# Side-chain replacements in a minibinder against a Methanolobus protein

A lone phenylalanine provided the only aromatic ring in a helical site on the target, a putative cobalamin binding protein from Methanolobus. Around it lay leucines, isoleucines and methionines, interspersed with polar and charged residues.

Target sequence: MNENDSTKRELINKAKNSVINFNDAEATNVAMETIRSGIDPVDIIEEGFIEGMKTIGDGFESGKMSLMDILTASKTMNKGISLLKPAAISAHEDSCFFGNLMLSL

Starting minibinder, 69 residues: SYEARIAETKRRLRALIAEAERFLAAETDPDQRKLIKDIIEALKSKLADPNIEPMPVSALIDKVFFNNE

Here is the predicted structure of the unmutated complex.
Amino acid sequence: MNENDSTKRELINKAKNSVINFNDAEATNVAMETIRSGIDPVDIIEEGFIEGMKTIGDGFESGKMSLMDILTASKTMNKGISLLKPAAISAHEDSCFFGNLMLSL
Amino acid sequence: SYEARIAETKRRLRALIAEAERFLAAETDPDQRKLIKDIIEALKSKLADPNIEPMPVSALIDKVFFNNE
Repeated sequence: MNENDSTKRELINKAKNSVINFNDAEATNVAMETIRSGIDPVDIIEEGFIEGMKTIGDGFESGKMSLMDILTASKTMNKGISLLKPAAISAHEDSCFFGNLMLSL
Repeated sequence: SYEARIAETKRRLRALIAEAERFLAAETDPDQRKLIKDIIEALKSKLADPNIEPMPVSALIDKVFFNNE
């Protein structure tokens, strides 16, 4: 009976990897599955999508990634987050969004 | 030297602004255009700062993208 925890961990990993791999379709699929499964969208955003963005940022700092990679990854992330944002706002008020990047979206 | 590090910081800022402006010219998504514009403005503000200190340009991007204080 930890199927929901296993599903959440799987969605977290898929969300993170969707950003790292610039996979728009996977980002939107993860978002829809999160909603359908009743999983807290904030956890998918914070532990999944945002962690993927941080991985891209680390690559930029090390010289492995370009500004193009950062902008592309942010676009992929925003496609997933835009689907989750209404559910995240309803569940958690404004405190569930992170940083100026999230606020500017 | 400190002065050389400031000059390098400014050079990298100018290069990054130019790259971001090229991305903006090609971008059509309104939300992405706003993000790129915000990045350009943050970089220009830093370039124009009379008290600019040497720093990795990636630290500026990190602040804009992730709100690191």

Every structure and outcome below reflects a computational prediction of the interface, and none was measured in a laboratory.

In the starting model, binder helix 1 laid L16, E19 and F23 against target L67. Helix 2 met target L71 and K75, while helix 3 covered target M53, F60 and E61. Each mutant was made from and compared with the working design, the best sequence up to that point.

## E27S+N67M

The double replacement E27S+N67M gave a predicted loss. Binder E27, in a loop, had formed a salt bridge with target K75, and binder N67, in helix 3, had rested on target G99. The mutant could not be placed reliably and was set aside. Removal of the charge pair was a plausible cause, but neither replacement was tested alone.

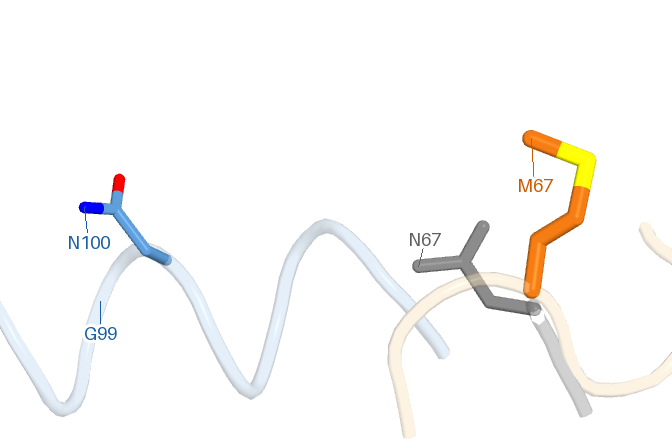
Binder replacement N67M is shown near target G99 and N100, with the old side chain gray, the new one orange and target residues blue. The close-ups each come from a single predicted structure, whose polar contacts are dashed; only those that persist from model to model count as bonds in the text.

## E19A+F23G

Combining E19A+F23G in helix 1 led to a predicted loss. Both original side chains had touched target L67, and F23 had also reached target M68 and L71. The mutant had no dependable binding orientation and was dropped. Reduced packing and glycine's tendency to loosen helices could both have contributed.

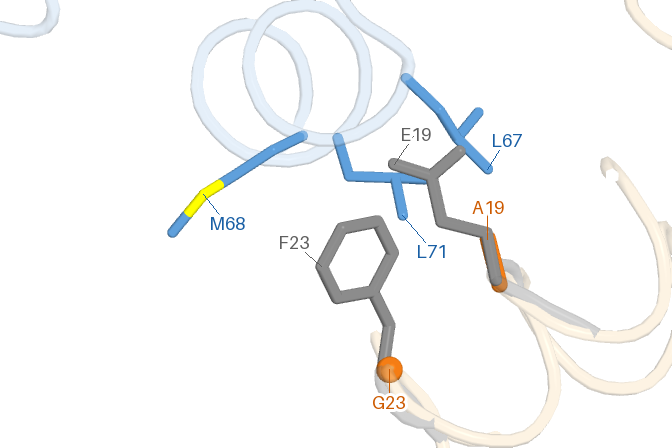
The E19A+F23G mutant is laid onto the earlier design's pose beside target L67, M68 and L71.

## I61L

I61L, in helix 3, left the prediction essentially unchanged. Leucine lay against target F60 as isoleucine had, suggesting that either shape of hydrophobic side chain suited the ring. The working design retained I61.

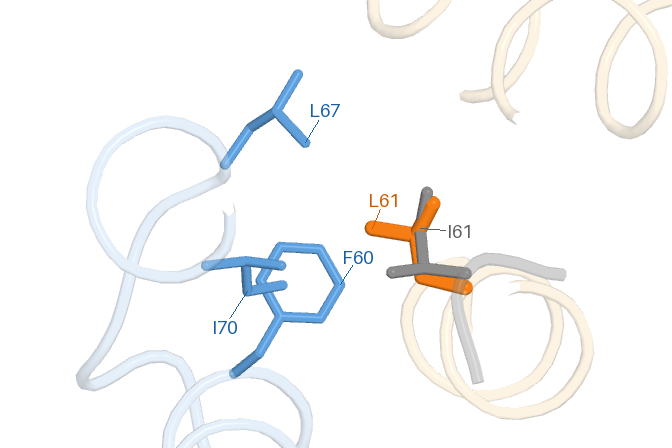
Binder replacement I61L appears with target F60, L67 and I70.

## D29Q

The loop replacement D29Q produced a predicted loss. Aspartate had only grazed target K75, yet the glutamine mutant could not be positioned with confidence. So faint a contact did not explain the result, although the aspartate may have supported the loop or attracted the lysine from a distance. D29 stayed.

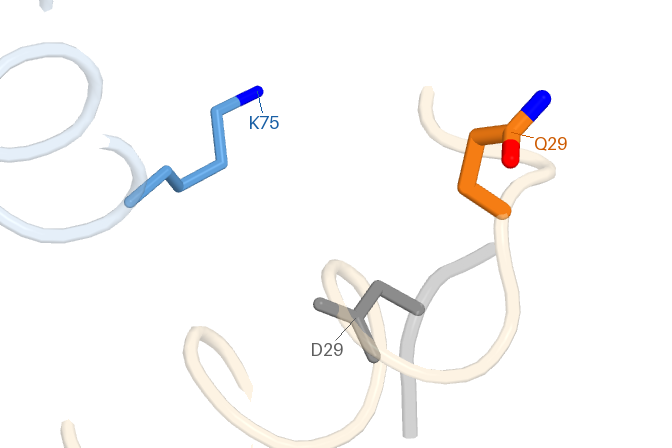
Binder replacement D29Q is shown beside target K75.

## E69L

E69L, at the binder's C terminus, brought a predicted gain. Glutamate had made no lasting contact, whereas leucine settled against target M77.

The binder also shifted. Its L35 reached target L71, its F66 reached target I50, and its F65 exchanged target I70 for M77. A nonpolar side chain probably gave the terminus a foothold on methionine, though the wider rearrangement may also have helped. L69 entered the working design.

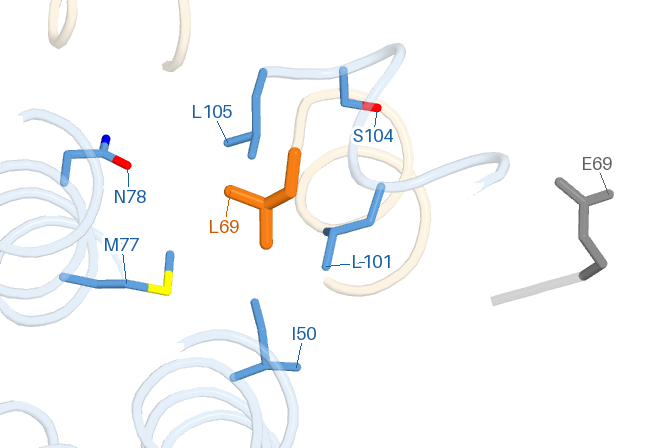
E69L is shown with target I50, M77, N78, L101, S104 and L105, with the old binder laid onto the new pose.

## L16T

A predicted gain followed L16T in helix 1. In the shifted arrangement, leucine had leaned on target F60, while threonine only brushed F60 and L67.

Elsewhere, binder R12 formed a salt bridge with target E61, and binder V57 met target F60 while hydrogen bonding to E61 through its backbone. Binder S58 and I61 lost their packing against F60, as did binder L35 against target L71. The smaller side chain may have let the binder settle around E61. T16 was carried forward.

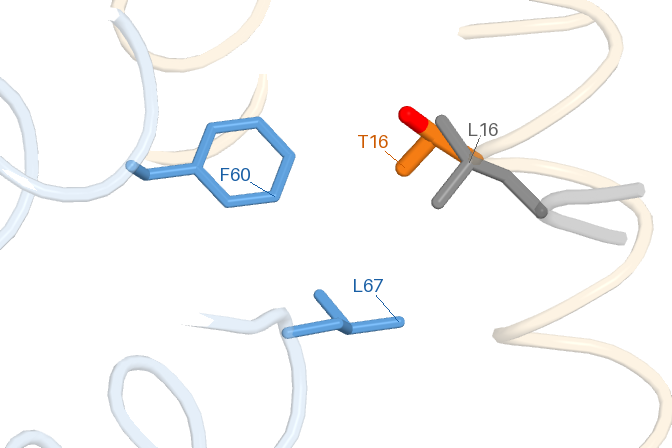
Binder replacement L16T appears beside target F60 and L67.

## P56A

P56A made no appreciable difference to the prediction. Both proline and alanine at this loop position rested against target E61, so the contact apparently did not need the proline ring. P56 remained.

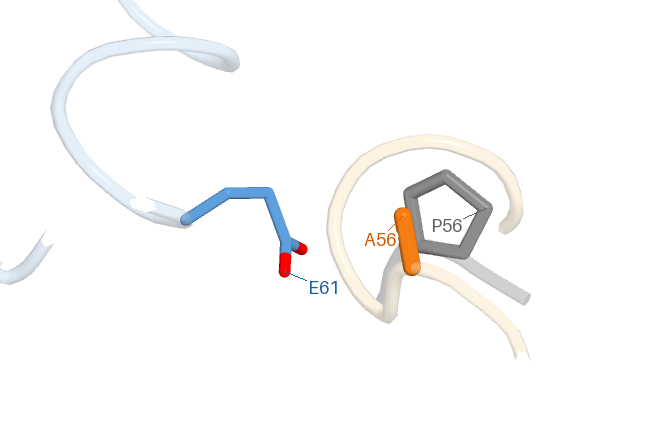
Binder replacement P56A is shown next to target E61.

## F23I

In helix 1, F23I yielded a predicted gain and was kept. Isoleucine touched the same target residues as phenylalanine, L67, M68 and L71, so the contacts alone did not account for the difference. A compact, branched side chain may simply have fitted this aliphatic patch better than a flat ring.

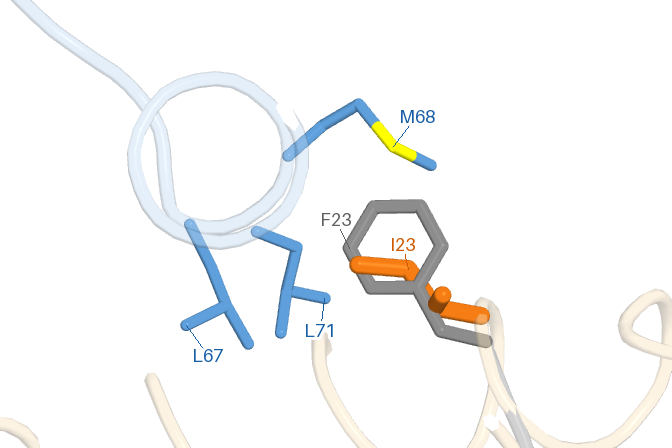
Binder replacement F23I is shown with target L67, M68 and L71.

## D62K

D62K, in helix 3, resulted in a predicted loss. Aspartate had made glancing contact with target M53 and K54. Lysine skimmed target K54, S104 and L105, and binder L69 picked up target L105. Placing a positive charge near K54 without adding firm packing at that position was a likely drawback. The mutant was discarded.

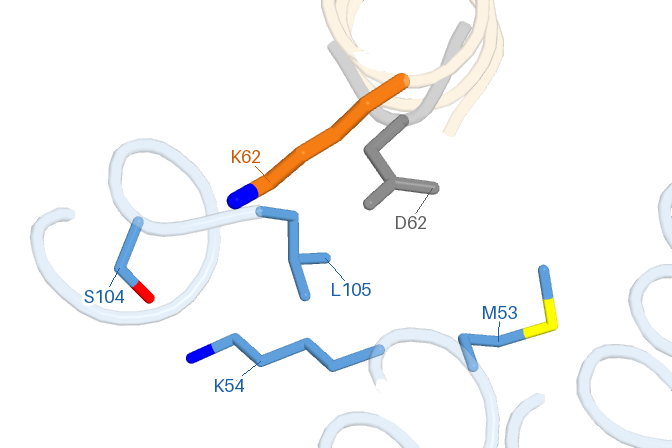
Binder replacement D62K appears among target M53, K54, S104 and L105.

## T16W

T16W caused a large predicted loss. Threonine had sat lightly beside target F60 and L67, and with tryptophan no reliable complex emerged. Threonine had outperformed leucine here, and the still bulkier tryptophan fared badly, which suggested limited room at this point on helix 1. The working design kept T16.

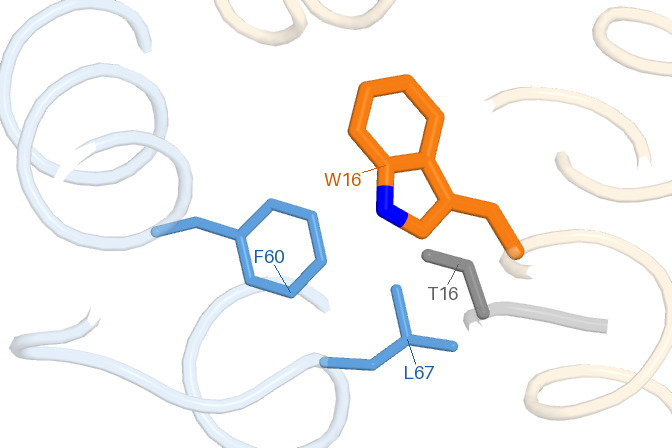
Binder replacement T16W is shown beside target F60 and L67.

## D62L

With D62L came a predicted gain. Where aspartate had scarcely reached target M53 and K54, leucine packed against M53. Binder F66 also gained contact with M53, and binder I61 with target L67. Taken with the lysine mutant, this suggested that position 62 preferred a nonpolar partner for the methionine over either charge. L62 joined the working design.

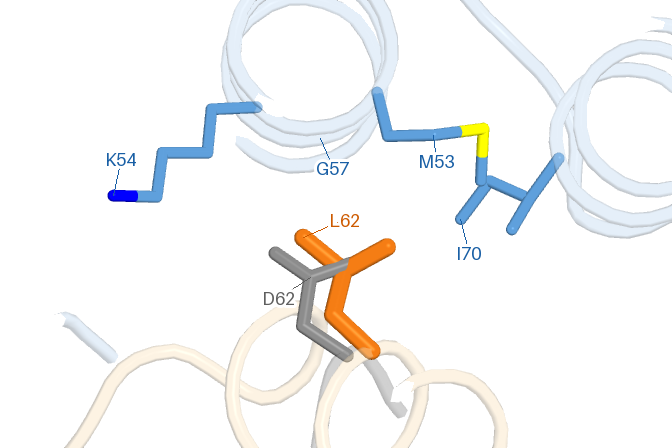
Binder replacement D62L appears with target M53, K54, G57 and I70.

## S58H

The helix 3 replacement S58H incurred a large predicted loss. Serine had nestled against target G57 and E61, making backbone and side-chain hydrogen bonds to E61. Histidine preserved these interactions and added target F60, while binder R12 and E19 gained hydrogen bonds to the backbones of target E61 and L67, respectively.

These added contacts did not explain the loss. One possibility was crowding, since a glycine such as G57 lets a partner helix approach closely and leaves little space for a ring. S58 was retained.

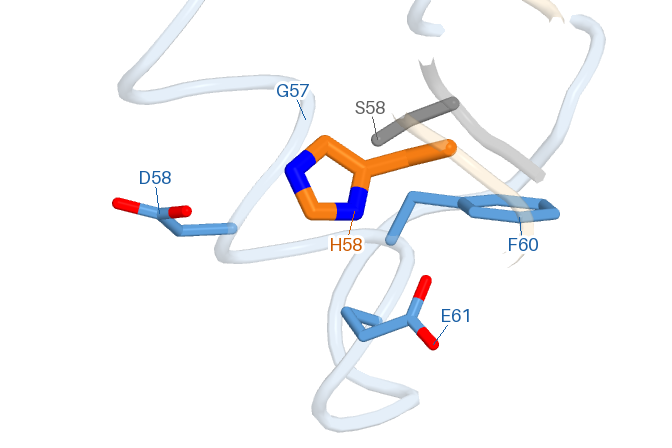
Binder replacement S58H is shown with target G57, D58, F60 and E61.

## I61L in a later background

Made in the updated working design, I61L was neutral in the prediction. Isoleucine by then contacted target F60, L67 and I70, and leucine did the same. The two isomers thus seemed interchangeable in both backgrounds. Binder T16, L62 and F66 added contacts with target L67, K54 and M102, respectively, without evident benefit, and I61 stayed.

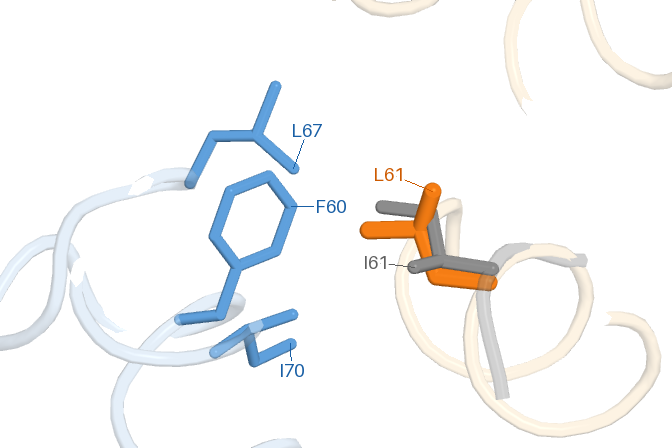
Binder replacement I61L is shown among target F60, L67 and I70.

## K63E

The charge reversal K63E, in helix 3, left the predicted outcome about level. Lysine had lain against target M102 and L105, and glutamate kept only L105. Neither target side chain carried a charge, which may explain the indifference. K63 remained in place.

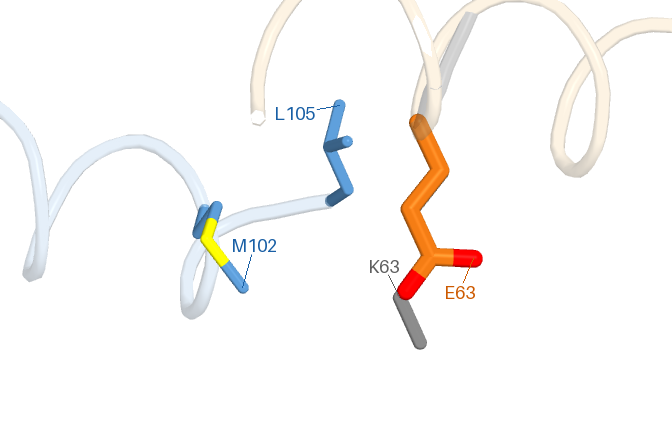
Binder replacement K63E appears beside target M102 and L105.

## F66L

F66L, in helix 3, gave neither a predicted gain nor a loss. Phenylalanine had covered target I50, M53, M77 and L105. Leucine kept I50 and L105 but traded the others for target L101 and M102. Binder I61 also lost target F60 and L67, and binder L62 lost target M53. The new hydrophobic contacts may have offset those given up. The working design held on to F66.

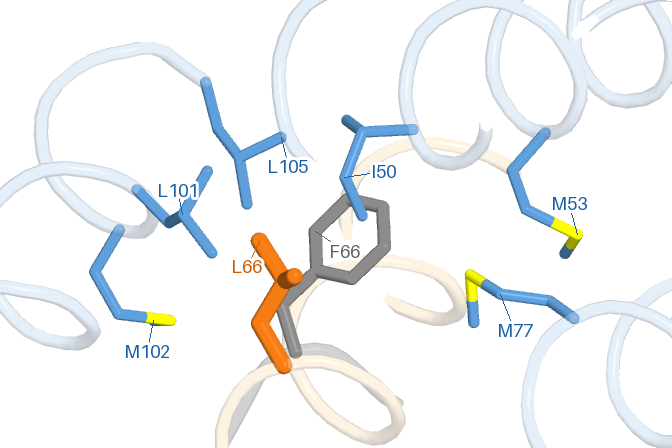
Binder replacement F66L is shown with target I50, M53, M77, L101, M102 and L105.

## E19D+F65I

Together, E19D+F65I produced a predicted gain, and both were carried forward. In helix 1, aspartate maintained glutamate's contact with target L67. In helix 3, phenylalanine had touched target M53, I70, L71 and S74, whereas isoleucine touched only S74. Binder L69 regained its contact with target M77. Shorter side chains may have allowed a closer fit, but their separate contributions remained unknown.

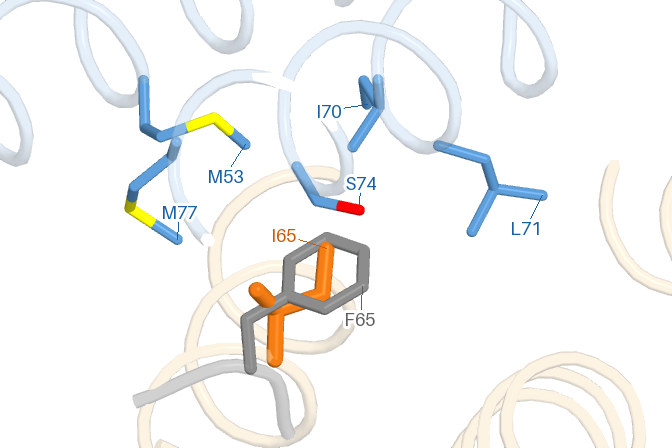
Binder replacement F65I appears with target M53, I70, L71, S74 and M77.

## E69L+L16T+F23I+D62L+E19D+F65I

The best design combined these six replacements. It showed a large predicted gain over the start, and its interface was modelled with confidence.

Final sequence: SYEARIAETKRRLRATIADAERILAAETDPDQRKLIKDIIEALKSKLADPNIEPMPVSALILKVIFNNL

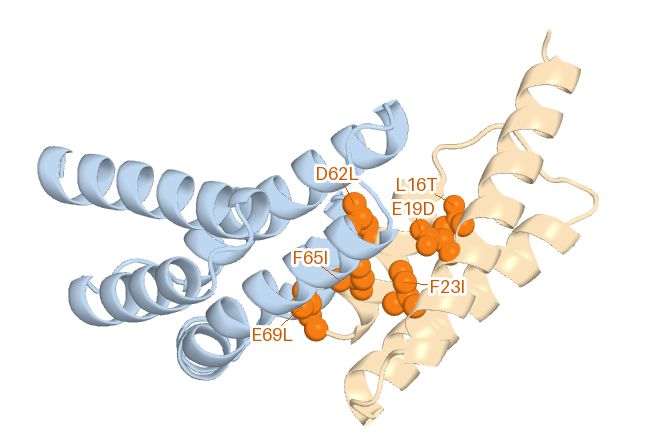
The whole final complex is shown with the target pale blue, the binder pale orange and the side chains that differ from the start as orange spheres.

## What the predictions favored

The predictions favored medium-sized aliphatic side chains on the target's nonpolar patches: binder I23 on target L67, M68 and L71, binder L62 on target M53, and binder L69 on target M77 and I81. Binder position 61 accepted isoleucine or leucine against target F60, and position 66 accepted phenylalanine or leucine near target I50. Compact residues were preferred at binder positions 16 and 58, and the smaller D19 and I65 were favored as a pair.

Polar contacts flanked this packing. Target E61 received a salt bridge from binder R12 and hydrogen bonds from binder S58 and the V57 backbone, while target K75 paired with binder E27. Neither salt bridge was tested in isolation.

The predictions argued against tryptophan at binder position 16, histidine at 58, a charged side chain at 62 and glutamine in place of D29. They also disfavored E19A+F23G and E27S+N67M as pairs. Overall, this target appeared to reward side chains matched to the available space, with nonpolar groups on its leucines and methionines and complementary partners for E61 and K75.